# Side-chain swaps in a nanobody modelled against an Aneurinibacillus DUF2642 protein

The target is a DUF2642 domain-containing protein from Aneurinibacillus, and the sequence used may be one domain of it. The site lies mostly on its β-strands. The binder is a 126-residue nanobody, and both chains are numbered sequentially rather than by an antibody scheme.

Target sequence: MMQYDKYIGKMIQLTYSDLDGELVCVVGHILYTLKNRAFVFETAEEGRQLIVYNRHVLDIKEVSTPPAFTAPEIAPDNFA

Starting nanobody: DVQLVESGGGLVQAGGSLRLSCAASGFTFSDNGMYWGRQAPGKGREWVSGISSDSSNTAYASSVKGRFTISRDNAKNTLYLQMNNLKPEDTALYYCVKLGTVSGRYRLGGLDFGYWGQGTQVTVSS

Predicted complex (target, then binder):
Amino acid sequence: MMQYDKYIGKMIQLTYSDLDGELVCVVGHILYTLKNRAFVFETAEEGRQLIVYNRHVLDIKEVSTPPAFTAPEIAPDNFA
Amino acid sequence: DVQLVESGGGLVQAGGSLRLSCAASGFTFSDNGMYWGRQAPGKGREWVSGISSDSSNTAYASSVKGRFTISRDNAKNTLYLQMNNLKPEDTALYYCVKLGTVSGRYRLGGLDFGYWGQGTQVTVSS
């Protein structure tokens, strides 16, 4: 069982350090996990898809469901 | 109410070491990531280090990586920062930080969306 599988389908606040060494806090949801190493995260506000490595996660919390908006789309090439 | 009380600051010569502590109360410490931030005179706040709730992950700003070590003791509701090889540019007021709830995506360079203690002054003389 993956550490973050229990959050799939839940809106969460995620805090992590990105690959540029910046601290990022973002609301969204985990789309799926990538083995025991990472997960794909989709931001609630813009539907941006990010790969987040498990070892970079500093905080994760379930949050209230955000306002509905048009469904997010295809993952961009750049990661945060 | 969230309460964060920092201690352990002081005056130290360059190359020296200090260990900061932060006593936390008013929330479930063991469920939260925790952070150190600092503010140098005449400058904005910047993040220094972060640690996950179970200590499995840590992060450091590039300016302190390799010199500072963040740790926590969840049984004592206490956050620590071991600062080694201190430099004059480390002179700042150091804050313990718990993040609040956000409604979007935020860069947290200054840890602006959090609860802050009063801070403990670290002064490094050359």

In the starting model, the binder's CDR3 pairs backbone to backbone with target L23, C25 and V27 and hydrogen-bonds to target Q13. Binder Y35, S52 and A59 gather around target L58, while binder N57 reaches target N54, R55 and V57.

All structures here, and every gain or loss in binding, come from computation and have not been checked by experiment. Each round applies script-chosen swaps to the template, the best design so far, and is judged against it.

## CDR3 and the patch around target L58

Round 1 makes T101L and G110N, and predicted affinity is essentially unchanged. Binder T101 only grazes target Q13, whereas the leucine lies against target K61. Position 110 has no stable partner either way. The pose moves, adding contacts with target L23 and C25 but losing others, including binder G104's backbone bond to target V27. Gains and losses may cancel, and the template stays.

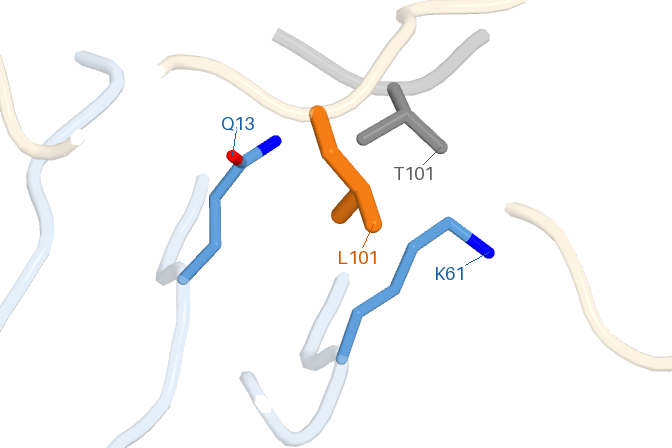
T101L is shown near target Q13 and K61, with the old side chain gray, the new one orange and target residues blue. Throughout, dashed lines are the polar contacts of just the one model drawn; the text goes by what most predictions agree on, which may be fewer bonds.

With N57F and T58V in round 2, predicted affinity falls sharply. In the template, binder N57 hydrogen-bonds to the backbone of target N54 and V57 and rests on R55, while binder T58 merely brushes target L58. The variant cannot be placed reliably. Phenylalanine cannot make those hydrogen bonds, a plausible cause, though T58V may contribute.

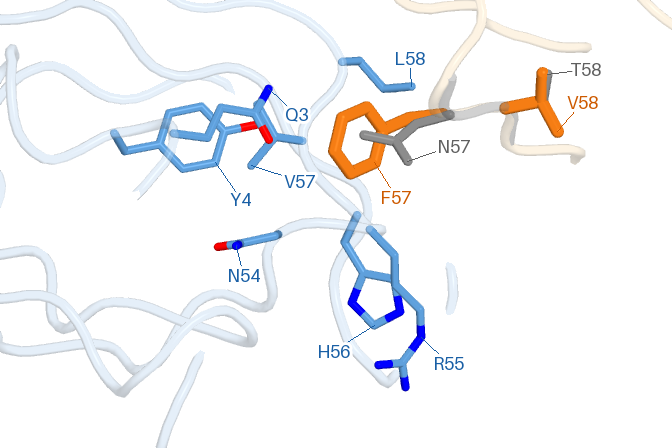
N57F and T58V are overlaid on the template's pose near target N54, R55, V57 and L58.

Round 3, D31G with S52L, is inferior by the score. Binder position 31 stays at the fringe of target D59. Leucine at 52 keeps the serine's contact with target L58 and adds V57, but the pose shifts. The extra bulk may displace the binder, or glycine may loosen CDR1.

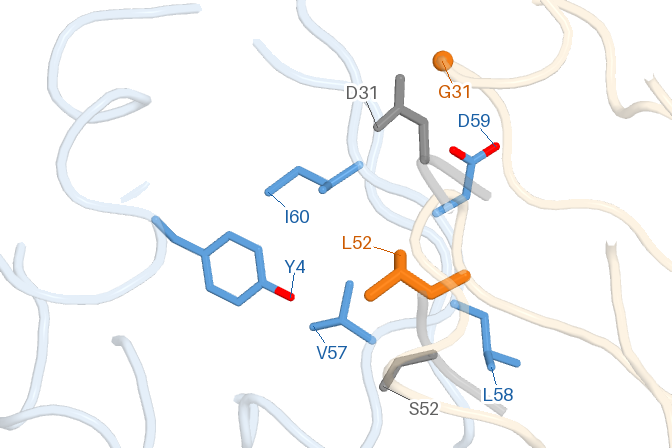
S52L and D31G appear beside target V57, L58 and D59.

Y35I and G50S follow in round 4, and predicted affinity drops steeply. The template's Y35 spans target T15, L23 and L58, and its G50 sits just within reach of L58. No dependable complex emerges. Isoleucine offers less surface than tyrosine and serine needs more room than glycine, but their effects are not separated here.

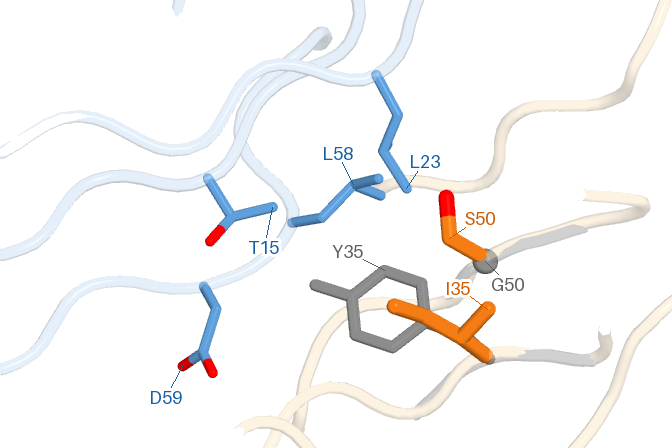
Y35I and G50S are laid onto the template's pose, with target T15, L23, L58 and D59.

Round 5 introduces Y35W and T101W and is far inferior by the score. Tryptophans replace both the tyrosine lying across target T15, L23 and L58 and the threonine near target Q13, and the binding mode becomes uncertain. Either large ring might be hard to accommodate.

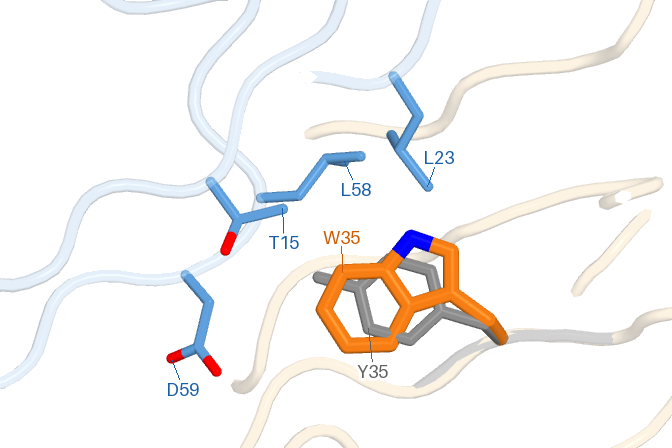
Y35W is superimposed on the template's pose among target T15, L23, L58 and D59.

## Target D59 and the strand around E22

In round 6, G33A and G109R, predicted affinity rises, and the variant becomes the template. Binder G33 meets target D59 through a backbone hydrogen bond, while alanine packs against it. Position 109, previously without a steady partner, now lightly touches target E22 and L23. A methyl group may fill a small gap, and arginine should suit the acidic neighborhood, but neither swap is tested alone.

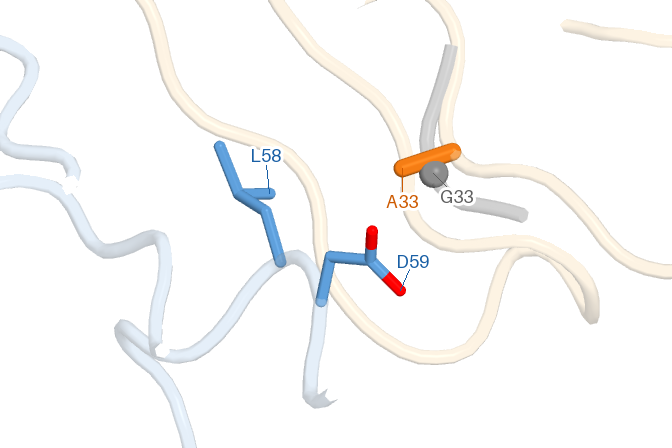
G33A is shown next to target L58 and D59.

Round 7 pairs I51F with R109K, and predicted affinity falls a long way. Binder position 51 loses its marginal contact with target L58, and lysine at 109 skims only target E22. In the shifted pose, binder S53 gains hydrogen bonds to target D59, but binder Y35, S52 and N57 lose contacts with target T15, L58 and N54, respectively. The phenyl ring may distort CDR2.

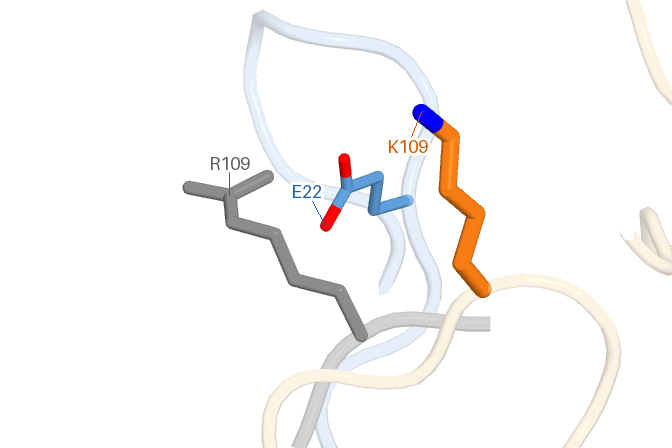
R109K is shown near target E22, with the old binder laid onto the new pose.

The round 8 variant, G50F with R107L, is much inferior by the score. Leucine removes a positive charge near target R48, which should in principle help, yet no credible pose results. Both substitutions at binder G50, beside target L58, accompany this kind of loss, hinting that there is little room there. Each has a companion swap, so the case remains open.

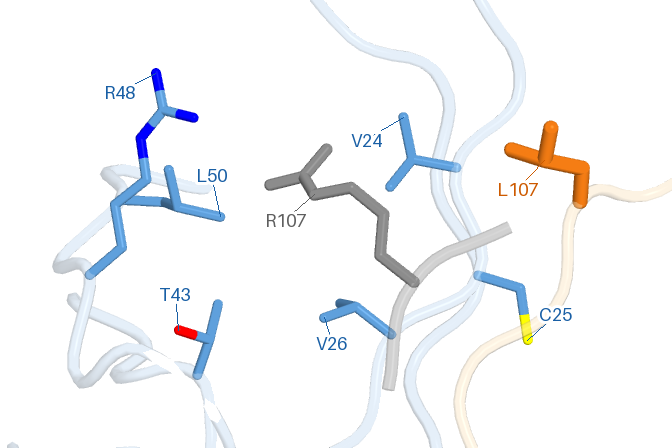
R107L is overlaid on the template's pose near target V24, V26 and R48.

## CDR3 along target Q13 and L23 to V27

Round 9 brings L99P and V102I, and the result is superior by the score, so both are carried forward. Leucine at 99 is by now only marginally in contact with target T15, whereas proline lies against target K61. Isoleucine at 102 keeps the backbone bond to target Q13 and packs on C25 and V27 instead of Q13 and C25. The pose adjusts, bringing binder Y106, R107 and R109 against target V27, V26 and E22, respectively. Proline may stiffen the loop while the longer isoleucine reaches more nonpolar surface.

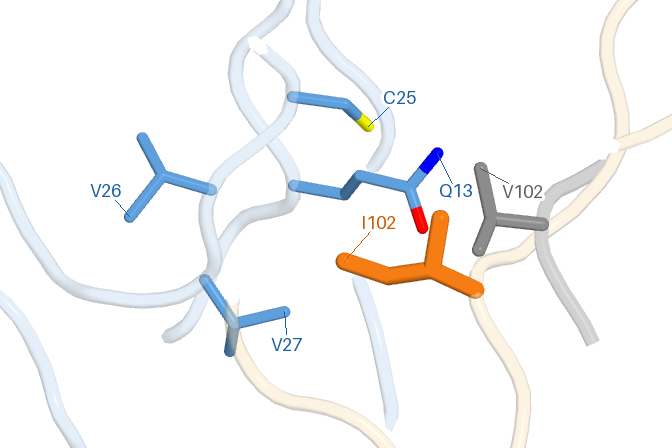
V102I is shown with target Q13, C25, V26 and V27.

Predicted affinity falls in round 10, with G100E and G110N. Position 100 retains its backbone bond to target Q13, and the glutamate adds no contact. The template's G110 now pairs with the backbone of target L23, a bond the asparagine variant loses. As the pose moves, binder W47, P99 and R107 also lose contacts. G110N may cost more than in round 1 because this position has since joined the interface.

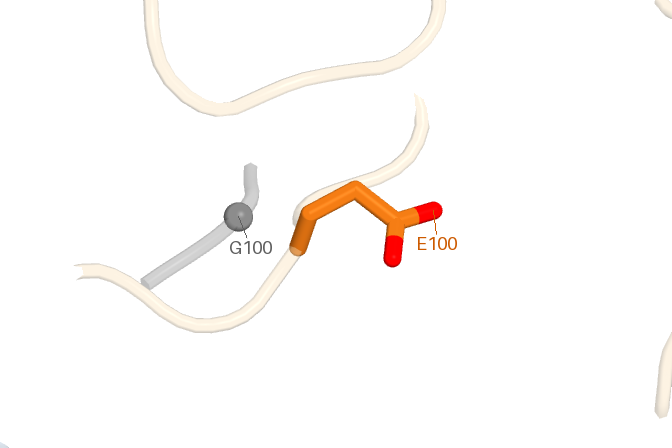
G100E is shown with no target residue close enough to draw.

Round 11 combines N57Y and R107L, and predicted affinity falls heavily. Tyrosine still rests on target R55 but lacks the asparagine's bonds to the backbone of target N54 and V57. Leucine at 107 keeps the contact with target V26 and removes the like charge near R48. Binder Y35, P99 and R109 each lose a contact. As in round 2, an aromatic at 57 appears a poor substitute for a compact amide, although R107L, also present in round 8, could share the cost.

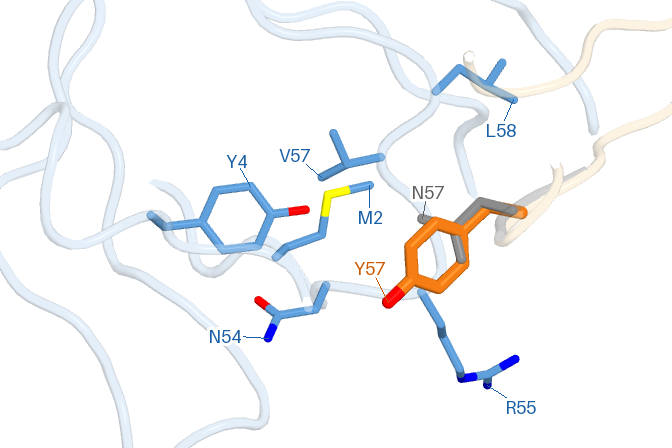
N57Y appears near target N54, R55, V57 and L58.

With T101L and D112V in round 12, predicted affinity rises, making this the new template. Where threonine only grazes target Q13, leucine packs across Q13, K61 and V63. Valine at 112 just reaches target L23, where aspartate has no steady contact. Binder R109 gains a salt bridge to target D20, binder Y106 meets target P66, and binder W47 trades a hydrogen bond to target G21 for one to E22. Binder R107 is no longer close to target R48, and binder L111 stops packing on target L23. T101L also features in the neutral round 1, so any benefit probably depends on the remodelled loop or its companion swap.

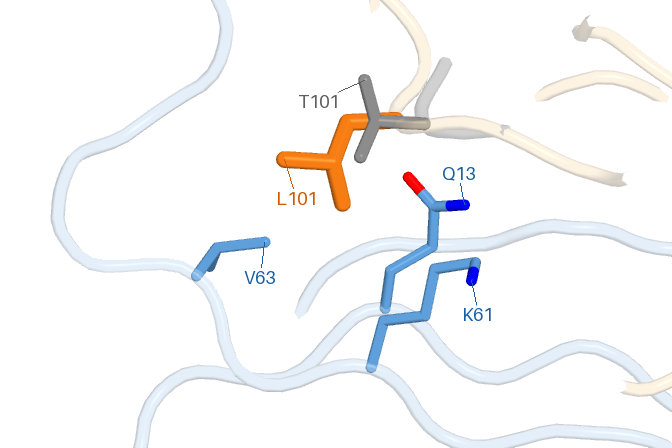
T101L is shown against target Q13, K61 and V63.

G110R and F113T, in round 13, give a design far inferior by the score. Arginine preserves the backbone pairing with target L23, and position 113 exchanges a faint contact with target F79 for one with I74. Binder R45 gains target F79, but binder W47 loses target E22 and binder L101 loses target V63. The changes at the swapped positions do not explain so large a drop.

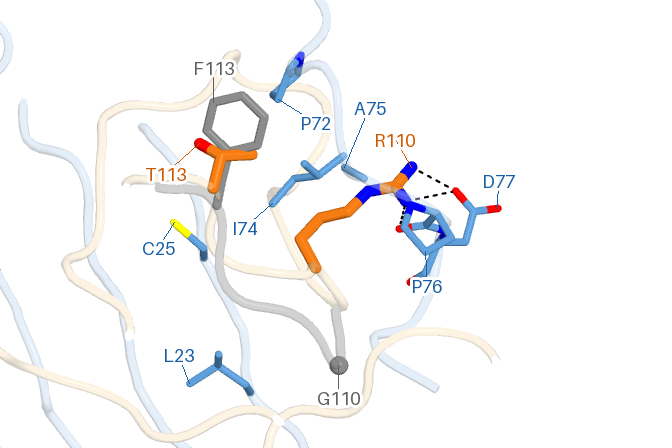
G110R and F113T are shown near target L23, C25 and I74, with the old binder laid onto the new pose.

## Target D59 to V63 and the rim of the site

Round 14 makes A33V and G114N, and predicted affinity falls sharply. The template's A33 sits against target D59 and its G114 just reaches target F79, but the variant has no trustworthy placement. Branched valine may overfill a space that takes glycine or alanine, or CDR3 may need the flexibility of glycine at 114.

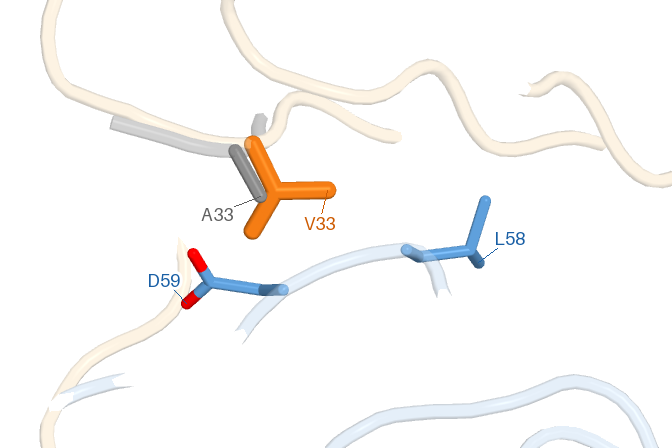
A33V is shown beside target L58 and D59.

In round 15, D31E and L101F leave predicted affinity about level, and the template is retained. Neither acid at 31 contacts the target steadily. Phenylalanine at 101 covers target K61 and V63 but gives up Q13, suggesting that this surface accepts either hydrophobic side chain.

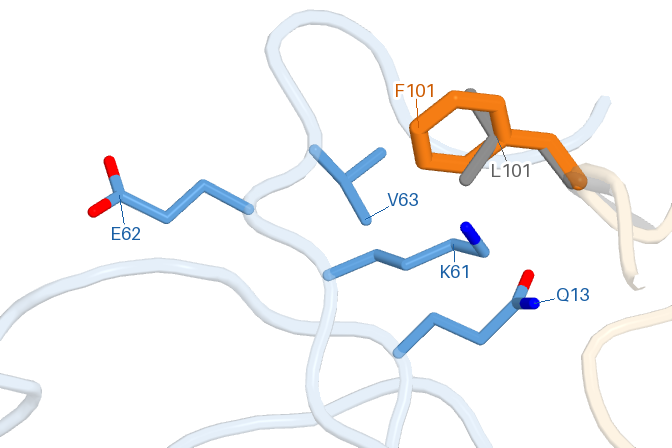
L101F appears with target Q13, K61, E62 and V63.

Round 16, D54N with L111V, is markedly inferior by the score. Binder D54 has no stable target contact and binder L111 only brushes target L23 and I74, yet the variant yields no reliable complex. These sparse contacts do not account for the result.

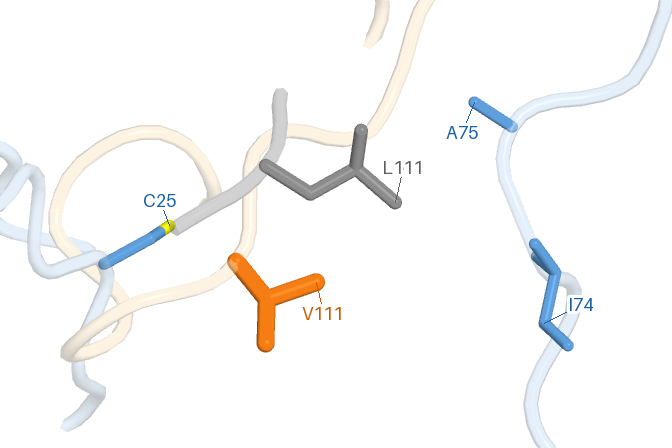
L111V is laid onto the template's pose near target C25, I74 and A75.

S53Q and R105K in round 17 are on a par with the template by the score and are not kept. Position 53 loses its slight contact with target L58. Lysine at 105 skims only target P72, where arginine also skims P67 and A68. Binder L101 and Y106 lose target V63 and V27, respectively, at no evident cost. Both swapped positions seem peripheral.

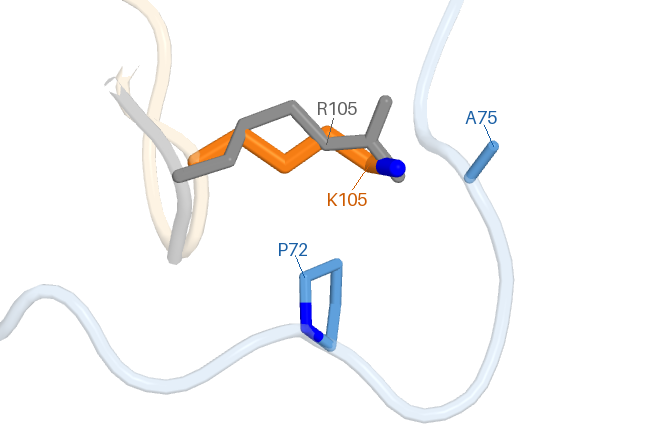
R105K is shown near target P72 and A75.

Round 18 makes Y35I and S52N, and predicted affinity holds roughly steady, so the template stands. Isoleucine only grazes target L23 and L58 and no longer reaches T15, while asparagine maintains position 52's packing on L58. Binder W116 gains packing and a backbone hydrogen bond at target N78. Binder P99 trades packing on target K61 for a backbone bond, and binder L101 loses target V63. Tyrosine is thus replaceable in this setting, so the loss in round 4 may reflect G50S or the earlier template.

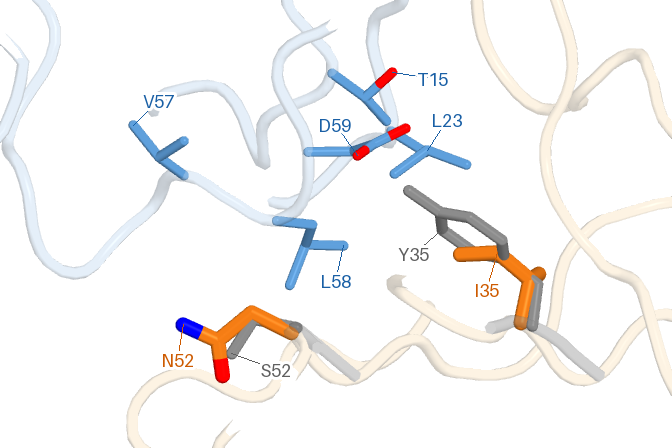
Y35I and S52N are shown with target T15, L23, V57, L58 and D59.

## The resulting interface

The best design is the round 12 template, carrying G33A, L99P, T101L, V102I, G109R and D112V. It is far superior to the start by the score, and its interface is modelled with confidence.

Final nanobody: DVQLVESGGGLVQAGGSLRLSCAASGFTFSDNAMYWGRQAPGKGREWVSGISSDSSNTAYASSVKGRFTISRDNAKNTLYLQMNNLKPEDTALYYCVKPGLISGRYRLRGLVFGYWGQGTQVTVSS

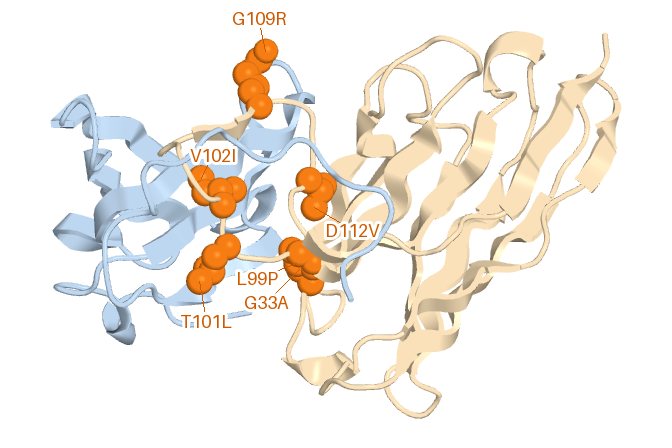
The whole final complex is shown with the target pale blue, the binder pale orange and side chains that differ from the start as orange spheres.

The predictions favor a CDR3 that runs along the target's strand. Binder Y106, L108 and G110 pair with the backbone of target V27, C25 and L23, a two-residue shift from the starting register. Around this pairing they favor proline at 99 against target K61, leucine or phenylalanine at 101 over K61 and V63, and isoleucine at 102 on Q13, C25 and V27. The ring of binder Y106 covers target V27, A44, E45, P66, P67 and F69, while arginine at 109 forms salt bridges with target D18 and D20.

Elsewhere, the models favor a small residue at binder 33 against target D59, asparagine at 57 for the backbone of target N54 and V57, and tryptophan at 47 on target E22 and L23. Around target L58, they accept serine or asparagine at 52 and tyrosine, or in one setting isoleucine, at 35.

The predictions argue against aromatics at binder 57, added bulk at 50 and 51, valine at 33, leucine at 107, and replacing G110 once it pairs with the target. Because every swap comes with a partner, these preferences remain inferences from paired changes.